# Minibinder variants against the Orbiliaceae copper acquisition factor BIM1-like domain-containing protein

Target sequence: MHLNILRITLLALSSMQYASAHFFLKIPTYIGYTDTTESTAPCGGYTSTDRSAGVTNWTVNGFPVGITSTHQYVYYEFKAALLSAPTVWVSLTPTVHLTSGGYPYFCEPSIPGVAAWVGEDAILQVIQHASDGTLYQCAAIKFVSGGPYTGYTTSKCRNSTSPATAAEWGTWTTYTFPP

Starting binder: MNEKALEIFLEVAKENPGKDANELFQIWKSRLKEKGYYSSMEDAMDVFAEFYEYWRAKENGEDPELDFSTLPPITQ

All structures and binding outcomes here were computed, and none was measured in an experiment.

1. E53→L and R56→N were made in the starting binder, the first parent (the best design so far). In helix 3, E53 had touched target P104 and Y105 and hydrogen-bonded to S160, while R56 lay against target A164. With these changes, the binder ended up with about the same predicted binding, and the parent stayed. L53 still met P104 and Y105, perhaps offsetting the lost bond to S160, and N56 only grazed A164.

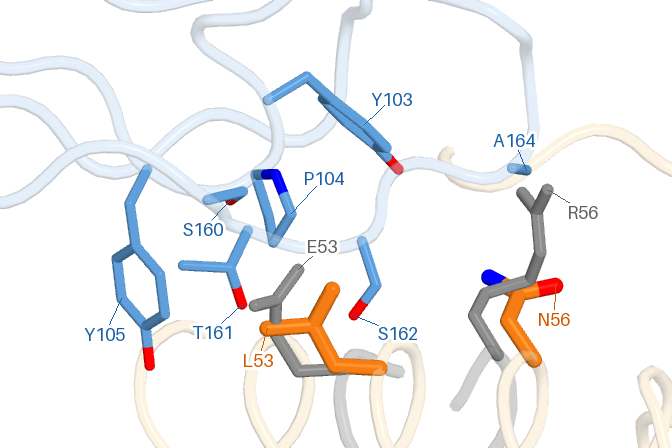
E53→L and R56→N near target P104, Y105, S160 and A164, with old side chains gray, new ones orange and target residues blue. Throughout, dashed lines are the polar contacts of just the one model drawn; the text follows the consensus of the predictions, so the two can differ.

2. E62→Q changed a loop residue with no steady target contact. The modelled interaction was undisturbed, and the change was not kept. Q62 made no lasting contact either, so this charge probably mattered little.

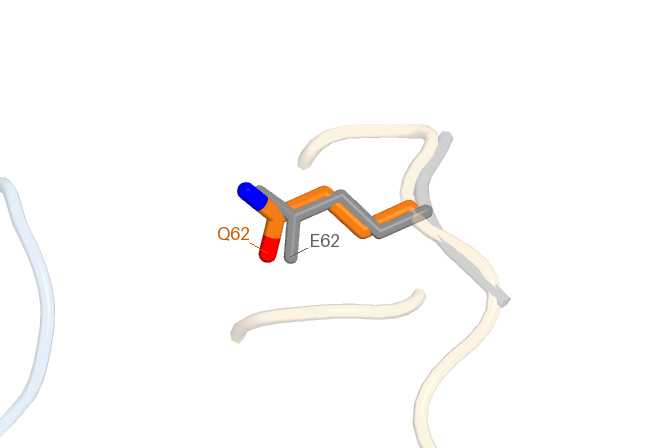
E62→Q, with the old binder laid onto the new pose and no target residue close enough to draw.

3. E50→M replaced a helix 3 glutamate that packed against and hydrogen-bonded to target Y105 and formed a salt bridge with target R158. By the model's reckoning, the variant was a weaker binder than the parent, and it was dropped. M50 only brushed Y105. Methionine has similar reach but no carboxylate, so the lost polar contacts were the likely cost.

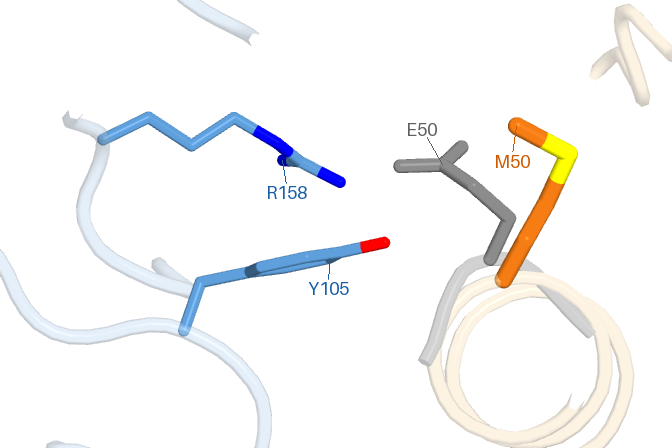
E50→M beside target Y105 and R158.

4. F25→Q replaced a helix 2 ring that rested on target H22 and T70. Weaker binding was computed, and the parent stayed. The model could not place the variant confidently, so its contacts were unknown. A flexible, polar amide may have been a poor substitute for the ring's broad nonpolar face.

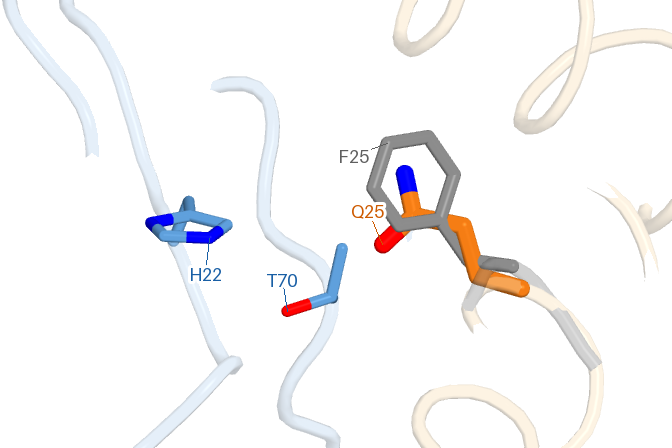
F25→Q with target H22 and T70.

5. D46→P changed a helix 3 aspartate that formed a salt bridge with target K26. The binder ended up binding worse in the prediction, and the change was dropped. No reliable pose emerged. Proline cannot pair with lysine and tends to disrupt helices, and either could have contributed.

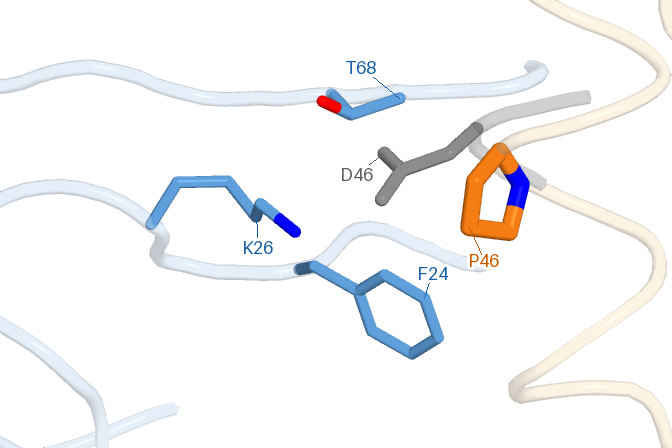
D46→P with target F24, K26 and T68.

6. D20→T, in a loop, and E59→Q, in helix 3, replaced two acids that had no steady target contact. Due to the pair, the predicted interaction was reinforced, and the variant became the parent. Neither new residue engaged the target, so contacts did not explain the gain, and neither change could be credited alone.

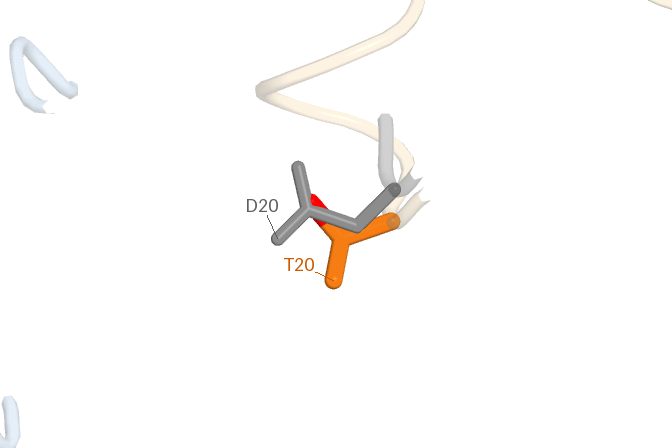
D20→T, with no target residue close enough to draw.

7. F25→H and M45→H were made together. F25 had touched target T70, and M45, in helix 3, had spanned target H22, F24, T68, S69 and T70. The model rated the variant a weaker binder than the parent, and it was dropped. H25 still met T70, while H45 gained a hydrogen bond to T68 but lost H22. This patch may prefer nonpolar packing, though the two effects could not be separated.

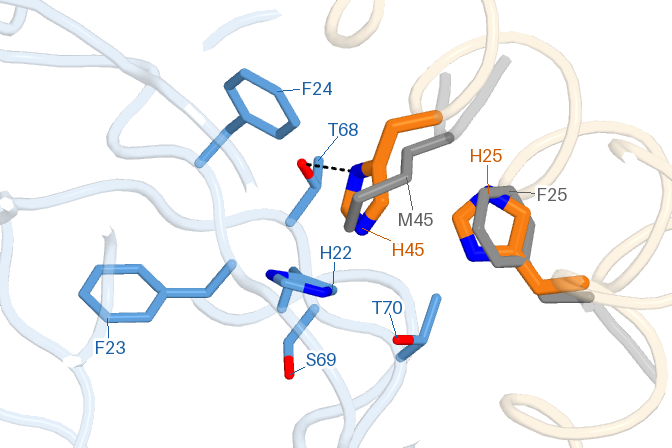
F25→H and M45→H among target H22, F24, T68, S69 and T70.

8. D46→H replaced the binder's salt-bridge partner for target K26. Computed binding was weaker, and the parent stayed. H46 made no bridge and only skimmed target Y105. Since proline had also done worse, the missing negative charge was the simplest shared explanation.

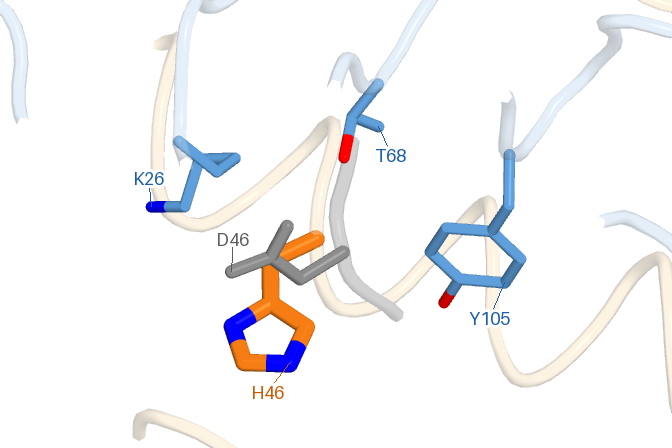
D46→H near target K26, T68 and Y105.

9. A21→M lengthened a helix 2 residue that had touched only target Y103. The binder ended up with better predicted binding, and this variant became the parent. M21 lay against target T70, H71, Q72, Y103 and P104, with a backbone hydrogen bond to Q72. It probably covered surface that alanine could not reach, outweighing the loss of binder N22's contacts with T70 and binder E42's salt bridge to target K26.

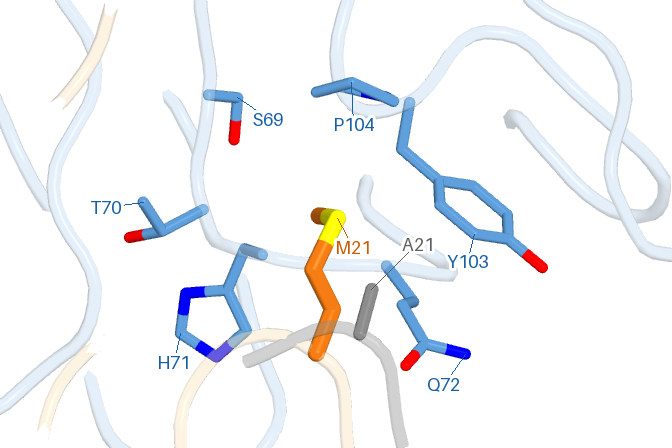
A21→M among target T70, H71, Q72, Y103 and P104.

10. E53→K and R56→Y were made together. E53 had contacted target P104, Y105 and S160, and in this parent R56 hydrogen-bonded to the backbone of target Y103 and touched T161. Due to these changes, the modelled interaction was severely undermined, and both were dropped. K53 lost the bond to S160 and sat near the positive target R158, while Y56 held no steady contact. Charge repulsion and the lost arginine contacts were both plausible causes.

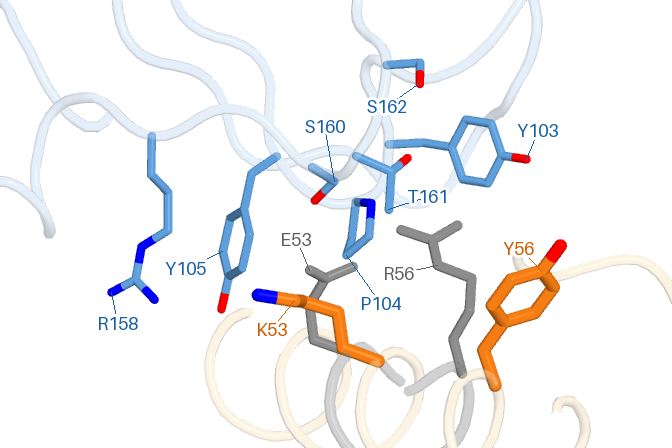
E53→K and R56→Y near target Y103, P104, Y105, R158, S160 and T161.

11. S39→A changed a loop serine that made no lasting contact with the target. By the model's reckoning, the variant was about as good a binder as the parent, which stayed. A39 also remained off the target, suggesting that the hydroxyl was dispensable.

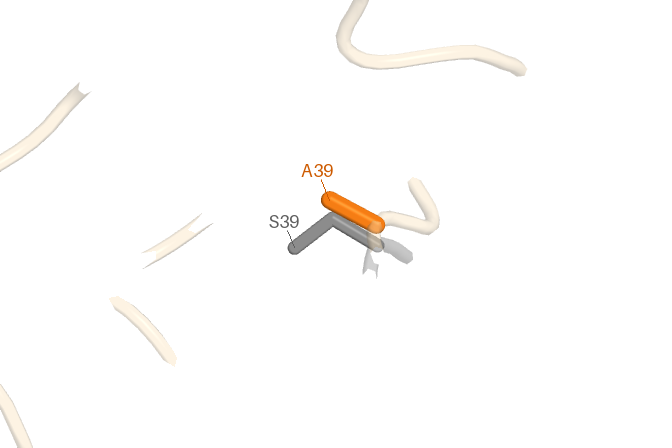
S39→A, with no target residue near enough to show.

12. E53→D shortened the acid that lay against target P104, Y105 and S160 and hydrogen-bonded to S160. Tighter binding was computed, and the variant became the parent. D53 kept the P104 contact and the S160 bond, and binder D46 gained a backbone hydrogen bond to Y105. The shorter side chain may have let helix 3 settle better while keeping a negative charge near target R158.

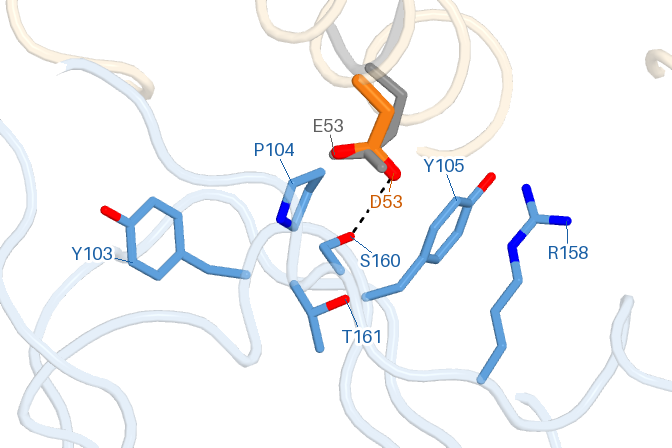
E53→D beside target P104, Y105, R158 and S160.

13. M21→V shortened the residue that covered target T70, H71, Q72, Y103 and P104. The binder ended up binding about as well as before in the model, and the parent stayed. V21 lost H71 and P104 but kept the rest, including the backbone bond to Q72. That smaller patch apparently sufficed, perhaps helped by the return of binder E42's salt bridge to target K26.

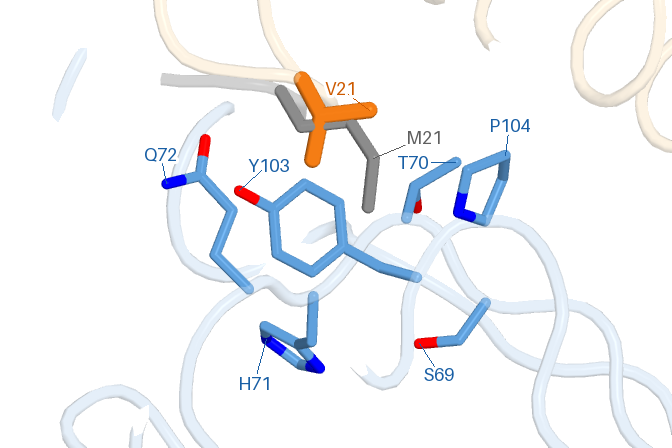
M21→V among target T70, H71, Q72, Y103 and P104.

14. D53→Y replaced the aspartate that touched target P104 and hydrogen-bonded to S160. Due to this change, the predicted interaction was greatly weakened, and D53 was retained. Y53 packed against target P104 and Y105 without the S160 bond, and binder D46 lost its contacts with target F24 and T68. Leucine had given up the same bond and charge harmlessly in variant 1, so the ring's bulk was probably part of the problem.

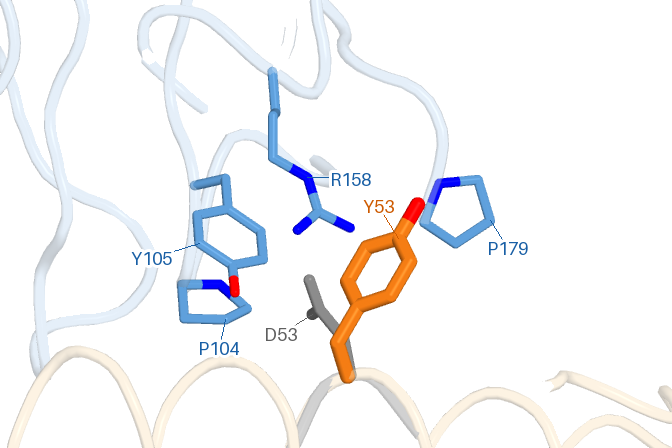
D53→Y near target P104, Y105, R158 and P179, with the old binder laid onto the new pose.

15. E42→F replaced a helix 3 glutamate that lay against target F24, Y30 and Y33 and hydrogen-bonded to Y30. The model judged the variant a far weaker binder than the parent, and it was dropped. F42 touched target F24, K26 and Y30, but the Y30 bond disappeared, as did binder D46's bond to target T68. Although rich in aromatics, this site seemed to need a hydrogen-bond acceptor, perhaps an acidic one given the nearby lysine.

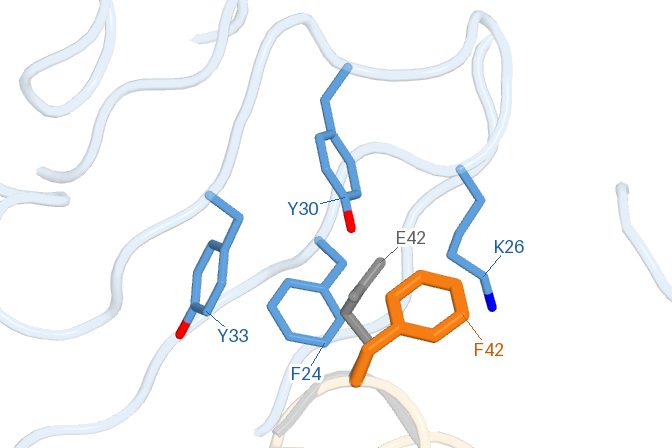
E42→F among target F24, K26, Y30 and Y33.

16. M21→I put a branched side chain where methionine had met target T70, H71, Q72, Y103 and P104. Computed binding was essentially unaltered, and M21 was retained. I21 kept all of these partners except H71, though it lost the backbone bond to Q72. Together with valine, this suggested that nonpolar bulk beyond alanine mattered more than exact shape.

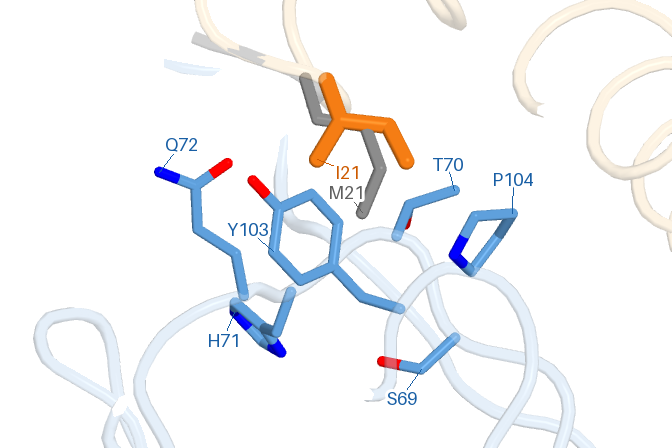
M21→I beside target T70, H71, Q72, Y103 and P104.

17. T20→R and A57→Q changed a loop residue that grazed target Q72 and a helix 3 residue with no steady contact. The binder ended up with worse predicted binding, and both were dropped. R20 only brushed target Q72 and S131, and Q57 scarcely reached target T161. Binder N22 and Q26 lost contacts with target A19, and binder E23 with target Y18. Helix 2 may have shifted, but neither change could be singled out.

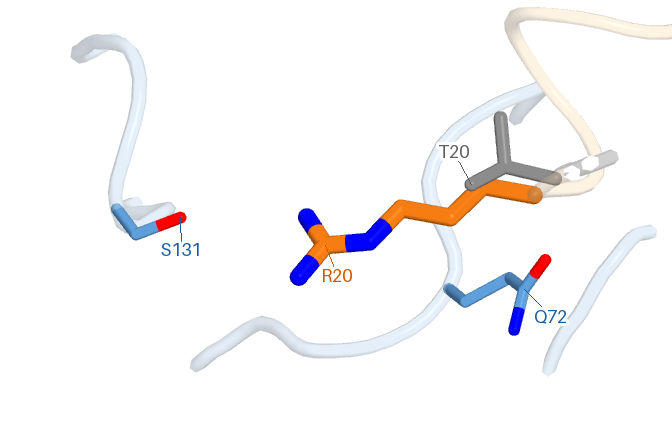
T20→R near target Q72 and S131.

18. Y52→W enlarged a helix 3 ring that rested on target P104. The modelled interaction was undisturbed overall, and the parent stayed. W52 also lay against P104, suggesting that either aromatic face suited the proline.

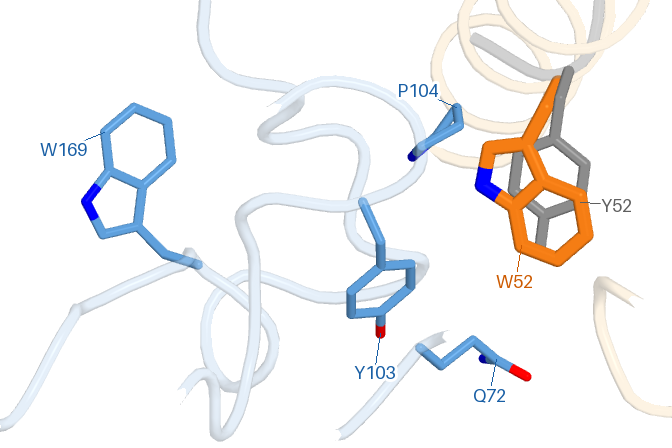
Y52→W near target Q72, Y103, P104 and W169.

The best design was variant 12, carrying D20→T, A21→M, E53→D and E59→Q. It was predicted to bind far better than the starting binder, with a confidently modelled interface.

Final binder: MNEKALEIFLEVAKENPGKTMNELFQIWKSRLKEKGYYSSMEDAMDVFAEFYDYWRAKQNGEDPELDFSTLPPITQ

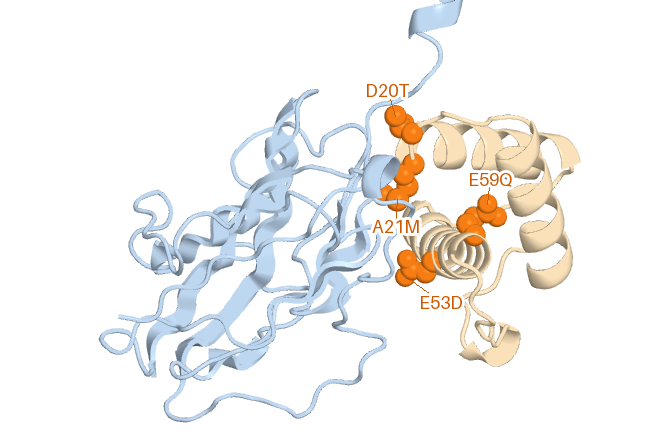
The final complex, with the target pale blue, the binder pale orange and side chains that differ from the start as orange spheres.

The predictions favored a binder that laid nonpolar side chains from helices 2 and 3 around target T70. Binder position 21 needed more bulk than alanine to reach target T70 and Q72 as well as Y103, and methionine, valine and isoleucine served about equally. Binder F25 and M45 were best left nonpolar, although M45 was only changed alongside F25.

Along helix 3, the predictions favored acids with specific partners: binder E42 with target Y30, D46 with target K26, E50 with target Y105 and R158, and a short aspartate at 53 with target S160. Either tyrosine or tryptophan at binder position 52 could cover target P104. The changes to avoid were loss of the carboxylates at 42, 46 or 50, proline within helix 3, a bulky ring at 53 and probably a positive charge there. Single changes at the binder's noncontacting loop positions 39 and 62 made little difference, while T20 and Q59 were favored as a pair for reasons the contacts did not reveal.